Reading a Binder Surface: Side Chains Against a Roadblock/LC7 Domain

A greasy patch with a charged rim poses a double problem: a binder must bury the grease without leaving the charges unanswered. The target here is a bacterial Roadblock/LC7 domain-containing protein. At the chosen site, Val7, Met10, Phe35, Val37, Met49 and Ala52 offer nonpolar surface, while Lys6, Asp33, Glu47, Glu48 and Glu94 bring charge. The binder is an 87-residue minibinder that meets this site with its helices 1 and 3. The structures and the binding outcomes described here are all computed; none has been measured.

Target sequence: MAVVTKVEQMNGVLRNLSHSSADIIGSAILTSDGFVVASMLPAELNEEMISAMAATLLGAGEQIANEVVKSSLEQAFVKAKEGYVFVNAITEHEVLLILTTSRVKLGLIFMEARKRSEELLKVL
Starting binder, the first parent sequence: SQEEAIKKFKKEYKEIKKEFIALYDMPKKEVIKKSEKNIKKQEKILEKVREAVKKASKENLSKFLLLEFAHEKALAAFKSMLKRLKN

Predicted structure:
Amino acid sequence: MAVVTKVEQMNGVLRNLSHSSADIIGSAILTSDGFVVASMLPAELNEEMISAMAATLLGAGEQIANEVVKSSLEQAFVKAKEGYVFVNAITEHEVLLILTTSRVKLGLIFMEARKRSEELLKVL
Amino acid sequence: SQEEAIKKFKKEYKEIKKEFIALYDMPKKEVIKKSEKNIKKQEKILEKVREAVKKASKENLSKFLLLEFAHEKALAAFKSMLKRLKN
Repeated sequence: MAVVTKVEQMNGVLRNLSHSSADIIGSAILTSDGFVVASMLPAELNEEMISAMAATLLGAGEQIANEVVKSSLEQAFVKAKEGYVFVNAITEHEVLLILTTSRVKLGLIFMEARKRSEELLKVL
Repeated sequence: SQEEAIKKFKKEYKEIKKEFIALYDMPKKEVIKKSEKNIKKQEKILEKVREAVKKASKENLSKFLLLEFAHEKALAAFKSMLKRLKN
């Protein structure tokens, strides 16, 4: 049996996440610096632009969490009229980004984000 | 030309992304060595991208800015990986 690389395992988790709901438009694993390590994004979305926007959201979220709550950021999200962007901590160094339609059931996404983050923690 | 520079910076980004991703499956000693090498490489590339941003035409400015950001994030990722493993 060939050894499964960590990249292959990460891609598998993203694939399973995509199959959990039709309202998941895309997903990515990023470093806490905003660098994309693995992604399952629609072709029309620019990976570099997603990286930039996620890095901004993470930076602001981390600042608020650290300065106001005196704690580490676990999750941040933006709700827009037509969809959501979720960013969820996996490790101290990696985060999971999920992009959804506005029709997504939030309870499902919070459960899926937690489940997939736990799976990724074992890989990373 | 500016369009040729854009293509070159995009190719370099794809290459450096492959280099970073491969680190996840390497032993610690090799990760450190590769990260140090790629930091130096990225610093040189980023210097060239920043010069291109300064000289960018109106129609190409946004493309060069995205490339600058992308290469900055790649450099930051290698630096963070090195810091993680040396401490």

What happens when the edit Phe20→Met is made in the middle of binder helix 1?
Prediction: the mutant is predicted to bind worse, so the parent sequence stays. Phe20 lies against the target's Thr31, Phe35 and Val37; Met20 keeps only Phe35. A likely reason is that flexible Met replaces a broad aromatic ring poorly here.

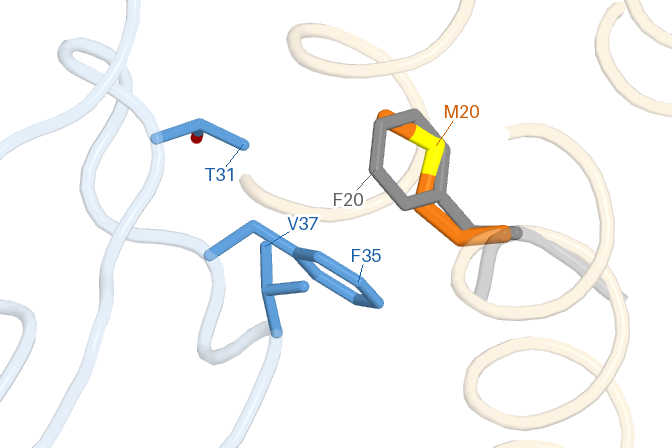
Close-up of Phe20→Met, with the old side chain gray, the new one orange and the target's Thr31, Phe35 and Val37 blue. Dashes in these pictures mark polar contacts in a single prediction; only those that persist from model to model count as bonds in the text.

What if helix 1 takes Phe20→Tyr while helix 3 takes Phe69→Leu and, near its end, Arg84→Pro?
Prediction: together the edits are predicted to strengthen binding, and this mutant becomes the parent sequence. Tyr20 keeps target Thr31 and Phe35 but gives up Val37. Leu69 still covers Ala52, without Phe69's contact to Ser51. Pro84 loses Arg84's salt bridge with Glu94 and nearly all contact with His93. Elsewhere, binder Lys17 gains Val36, Tyr24 gains Met10 and Lys73 gains Gly34. These gains may outweigh the lost salt bridge, but the three edits cannot be ranked separately.

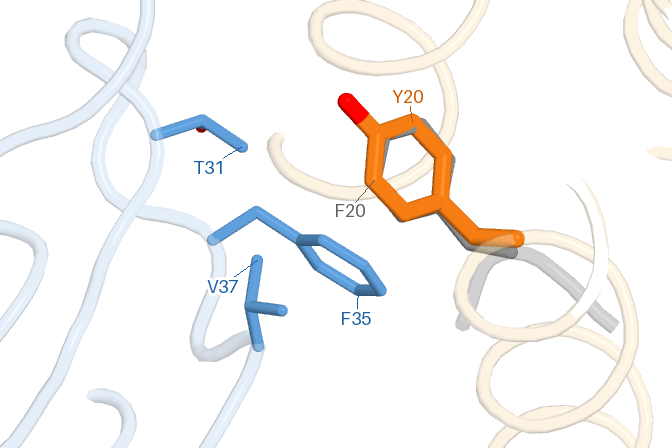
Close-up of Phe20→Tyr, with the target's Thr31, Phe35 and Val37.

Helix 3 carries a small alanine facing the target. What does Ala77→Ser do?
Prediction: the effect is strongly negative, and the edit is dropped. Ala77 sits against target Phe35. Ser77 keeps that contact and adds a hydrogen bond to Thr31, yet binder Lys73 loses both its hydrogen bond to the Asp33 backbone and its contact with Phe35. Perhaps a polar group beside Phe35 costs more than the new bond repays.

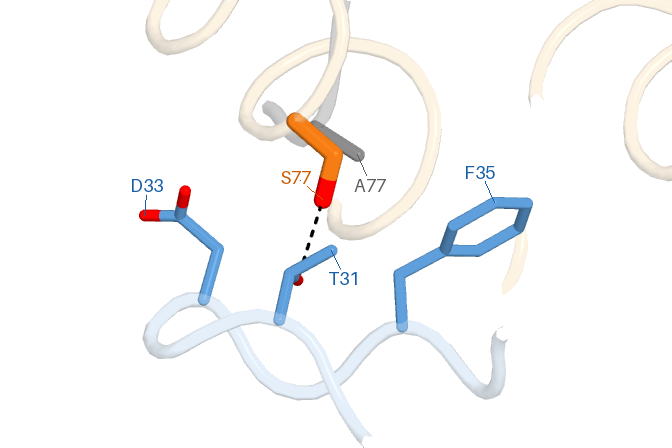
Close-up of Ala77→Ser, with the target's Thr31, Asp33 and Phe35.

What follows from combining Tyr20→Phe on helix 1 with Lys73→Glu and Ala77→Arg on helix 3?
Prediction: this mutant is predicted to bind much worse, and the parent sequence is kept. In the parent, Tyr20 touches target Thr31 and Phe35, Lys73 bonds to the Asp33 backbone and covers Gly34, Phe35 and Ala52, and Ala77 meets Phe35. None of the three new side chains can be placed reliably. Glu73 would put negative charge near Asp33, a plausible source of repulsion, though no single edit can be blamed.

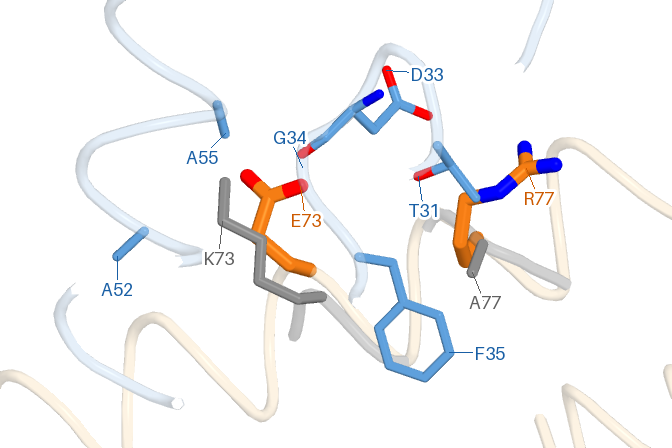
Close-up of Lys73→Glu and Ala77→Arg, with the target's Thr31, Asp33, Gly34, Phe35, Ala52 and Ala55.

Further along helix 1, what does Asp25→Asn change?
Prediction: the edit is predicted to weaken binding and is not carried forward. Asp25 touches target Thr5 and Lys6 and hydrogen-bonds to the Lys6 backbone. Asn25 retains only the Lys6 contact, and binder Tyr24 loses Met10. Asn is similar in size but uncharged, so it probably suits positively charged Lys6 less well.

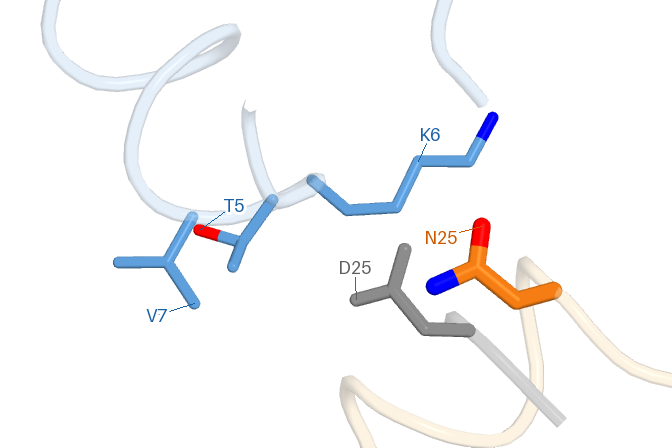
Close-up of Asp25→Asn, with the target's Thr5, Lys6 and Val7.

How does the interface respond to Lys17→Glu and Ile21→Leu on helix 1, joined by Ala74→Val on helix 3?
Prediction: the combination is predicted to be strongly deleterious, leaving the parent sequence unchanged. Lys17 forms a salt bridge with target Glu47 and touches Phe35 and Val36; Glu17 keeps only Phe35. Leu21 still meets Val7 and Val37, and Val74 still meets Phe35. Binder Tyr13 loses Phe35 and Glu48, and Lys73 loses Phe35. Placing Glu17 near target Glu47 likely swaps attraction for repulsion, but the edits are not tested apart.

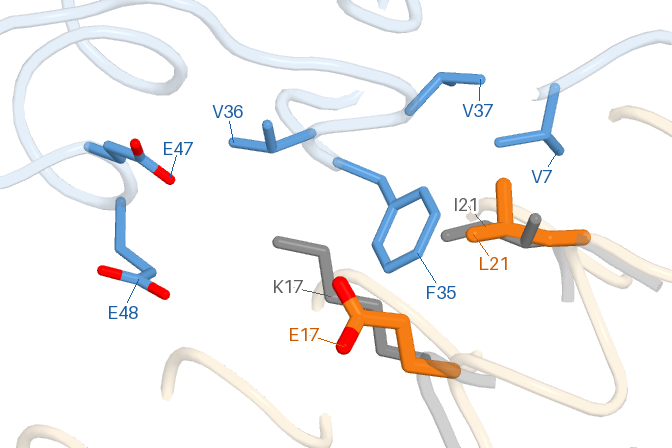
Close-up of Lys17→Glu and Ile21→Leu, with the target's Val7, Phe35, Val36, Val37, Glu47 and Glu48.

Back at the helix 3 alanine, what does Ala77→Asn do?
Prediction: binding is predicted to be much worse, and the edit is set aside. Asn77 keeps target Phe35, adds contact with Asp33, and hydrogen-bonds to Thr31 and to the Asp33 backbone. Lys73 also gains a bond to the Gly34 backbone. Against that, Lys17 loses its salt bridge with Glu47, Leu66 loses Met49 and Leu69 loses Ala52. The larger, polar side chain may disturb its neighbors more than its own bonds help.

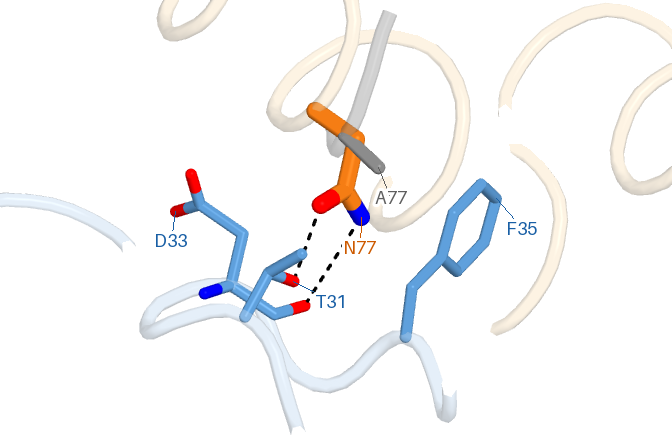
Close-up of Ala77→Asn, with the target's Thr31, Asp33 and Phe35.

Near the start of the helix 1 contact surface, what does Tyr13→Arg do?
Prediction: the effect is strongly negative, and Tyr13 remains. Tyr13 rests on target Phe35 and Glu48. Arg13 still touches Phe35 and forms a salt bridge with Glu48, while Tyr20 gains Val37 and Lys17 loses Val36. These contacts look reasonable on paper, so they do not explain the size of the loss; the missing aromatic ring is one possibility.

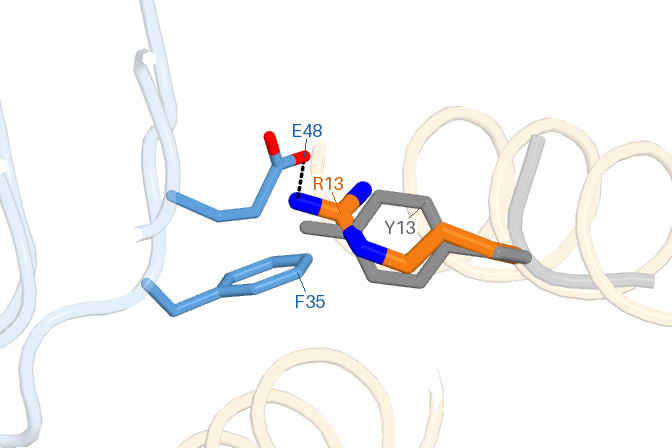
Close-up of Tyr13→Arg, with the target's Phe35 and Glu48.

What if three helix 3 edits arrive together: Leu69→Ala, Ala70→Ile and Ala77→Gln?
Prediction: the mutant is predicted to bind much worse, and none of its edits is kept. Ala69 no longer reaches target Ala52. Ile70 settles on Glu48, which Ala70 only grazes. Gln77 retains Phe35 and adds contact and a hydrogen bond with Thr31. Tyr24 loses Met10, while Lys73 trades Gly34 and Ala52 for Asp33. Lost nonpolar cover at position 69 may contribute, but the edits cannot be separated.

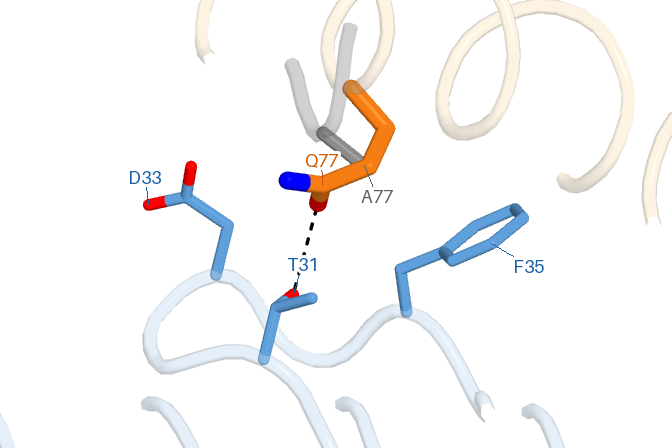
Close-up of Ala77→Gln, with the target's Thr31, Asp33 and Phe35.

What becomes of binding with Tyr24→Leu on helix 1 plus Ala70→His and Ala77→Phe on helix 3?
Prediction: these edits are predicted to weaken binding greatly, so the parent sequence stands. Tyr24 spans target Lys6, Met10, Val37, Glu94 and Leu124, with a hydrogen bond to Glu94. None of the replacements has a dependable modelled position. Leu24 cannot make a side-chain hydrogen bond, which may matter, but its share of the loss is unknown.

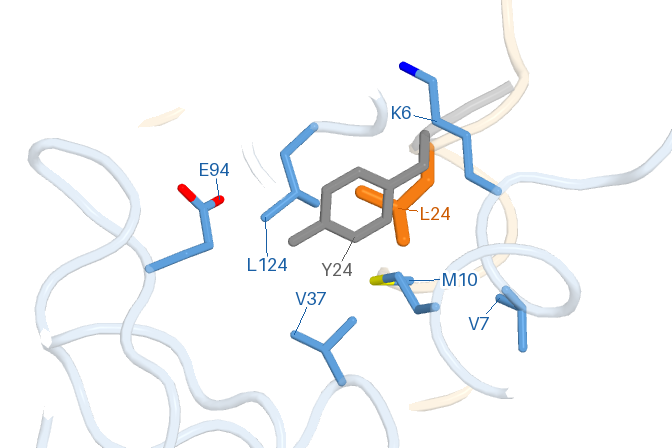
Close-up of Tyr24→Leu, with the target's Lys6, Met10, Val7, Val37, Glu94 and Leu124.

How does the parent sequence take Tyr13→Leu on helix 1 with Leu69→Lys and Ala77→Ser on helix 3?
Prediction: the combined effect is strongly negative, and nothing is carried forward. Leu13 only brushes target Phe35 and Glu48, and Lys69 makes no lasting contact where Leu69 covered Ala52. Ser77 gains Thr31, including a hydrogen bond, and keeps Phe35. Tyr20 gains Val37, but Lys73 loses Phe35. Less nonpolar cover is a plausible cause, shared among the edits.

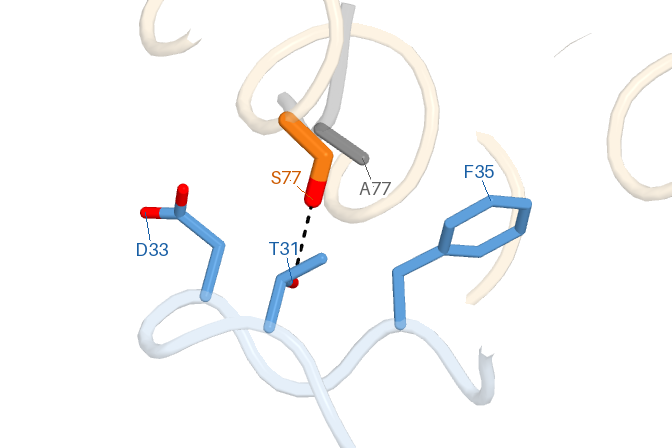
Close-up of Ala77→Ser in this mutant, with the target's Thr31, Asp33 and Phe35.

What does Tyr13→Val do on its own?
Prediction: the edit is predicted to be strongly deleterious and is rejected. Val13 holds no lasting contact with target Phe35 or Glu48, the modelled binder shifts on the target, and Tyr24 loses Met10. Val is probably too small to replace the tyrosine ring.

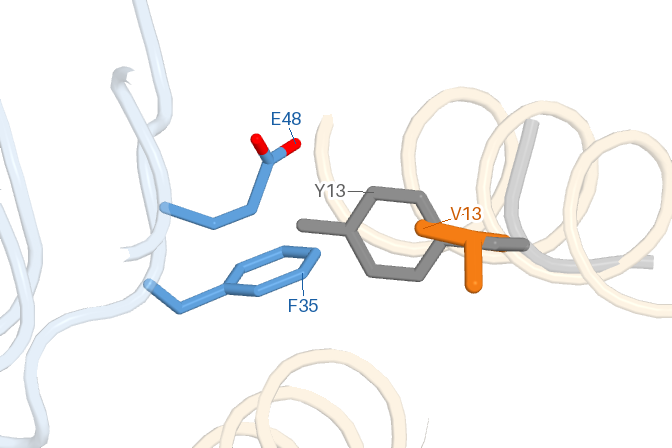
Close-up of Tyr13→Val, with the target's Phe35 and Glu48.

At the helix 1 aspartate, what does Asp25→Leu do?
Prediction: this mutant is predicted to bind much worse, and Asp25 is retained. Asp25 touches target Thr5 and Lys6 and bonds to the Lys6 backbone, whereas Leu25 has no trustworthy placement. A nonpolar side chain can offer neither the charge nor the hydrogen bond, which probably hurts beside Lys6.

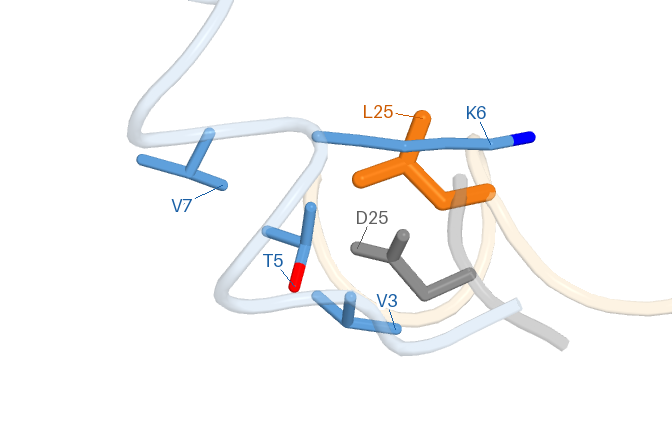
Close-up of Asp25→Leu, with the target's Val3, Thr5, Lys6 and Val7.

Can the helix 3 alanine become a longer nonpolar residue, Ala77→Met?
Prediction: binding is predicted to weaken greatly, so Ala77 stays. Ala77 sits against target Phe35, but Met77 cannot be positioned with confidence. Met is nonpolar, so its extra size is the likelier difficulty.

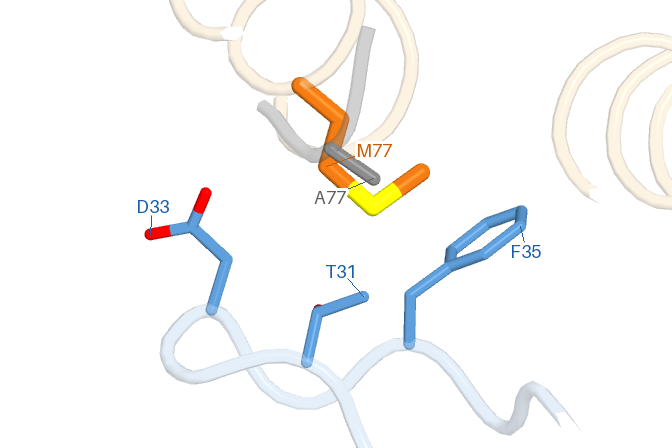
Close-up of Ala77→Met, with the target's Thr31, Asp33 and Phe35.

What does Tyr13→Trp, one aromatic residue for another, do on helix 1?
Prediction: the effect is strongly negative, and the edit is discarded. Trp13 keeps target Phe35 and Glu48 and adds Val36 and Glu47. Meanwhile, Lys73 loses its hydrogen bond to the Asp33 backbone and its contact with Phe35. The larger ring may gain contact locally at its neighbors' expense.

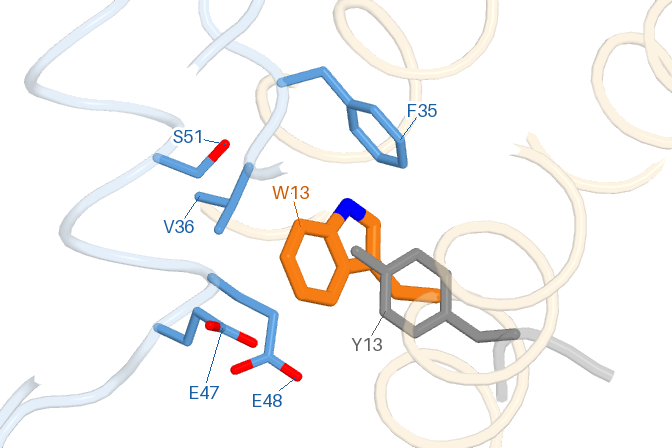
Close-up of Tyr13→Trp, with the target's Phe35, Val36, Glu47, Glu48 and Ser51.

What does Ile21→Lys do on helix 1?
Prediction: the edit is predicted to be beneficial, and the mutant becomes the parent sequence. Ile21 touches target Val7 and Val37; Lys21 keeps only Val7, and Lys17 loses Val36. The contact changes do not explain the improvement.

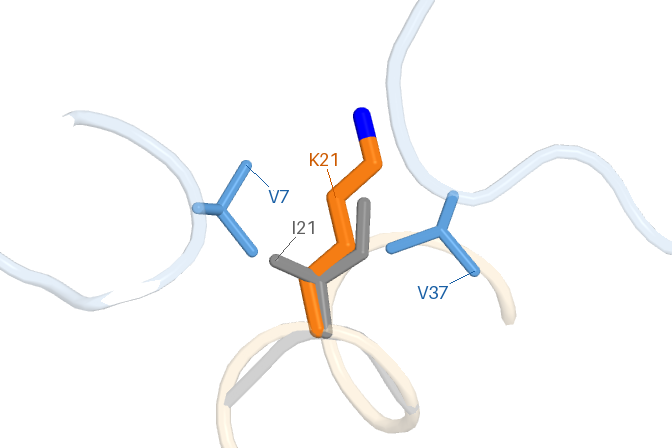
Close-up of Ile21→Lys, with the target's Val7 and Val37.

That mutant is the overall best, and it is predicted to bind better than the starting design. It carries Phe20→Tyr, Ile21→Lys, Phe69→Leu and Arg84→Pro.

Final binder: SQEEAIKKFKKEYKEIKKEYKALYDMPKKEVIKKSEKNIKKQEKILEKVREAVKKASKENLSKFLLLELAHEKALAAFKSMLKPLKN

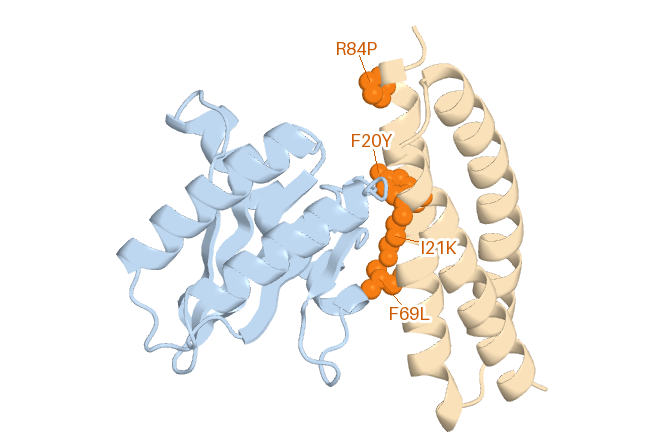
The whole final complex, with the target pale blue, the binder pale orange and the side chains that differ from the start shown as orange spheres.

What does this target want from a binder? The predictions favor tyrosine at position 13, against target Phe35 and Glu48: Arg, Val and Trp each fail alone, so neither charge, nor small nonpolar bulk, nor a larger ring substitutes. They favor alanine at 77, where Ser, Asn and Met each fail alone; the spot beside Phe35 seems to need a side chain both small and nonpolar, even when a polar one finds new hydrogen bonds. At 25 they favor aspartate beside Lys6, with Asn worse and Leu much worse.

Other lessons are less certain. An aromatic residue at 20 looks preferable to Met, though Tyr's benefit comes with two other edits. Lys17 facing Glu47 and Glu48, Lys73 near Asp33, Tyr24 reaching Glu94, and Leu69 over Met49 and Ala52 all make sensible contacts, but their replacements are tested only in combinations. Lysine is favored over isoleucine at 21 for reasons the contacts leave open. The loss of Arg84's salt bridge is tolerated in a favorable combination, so that bond does not appear indispensable. Above all, avoid judging an edit by its own new contacts: several gain a bond or a surface while neighboring residues lose theirs, and the predicted binding still falls.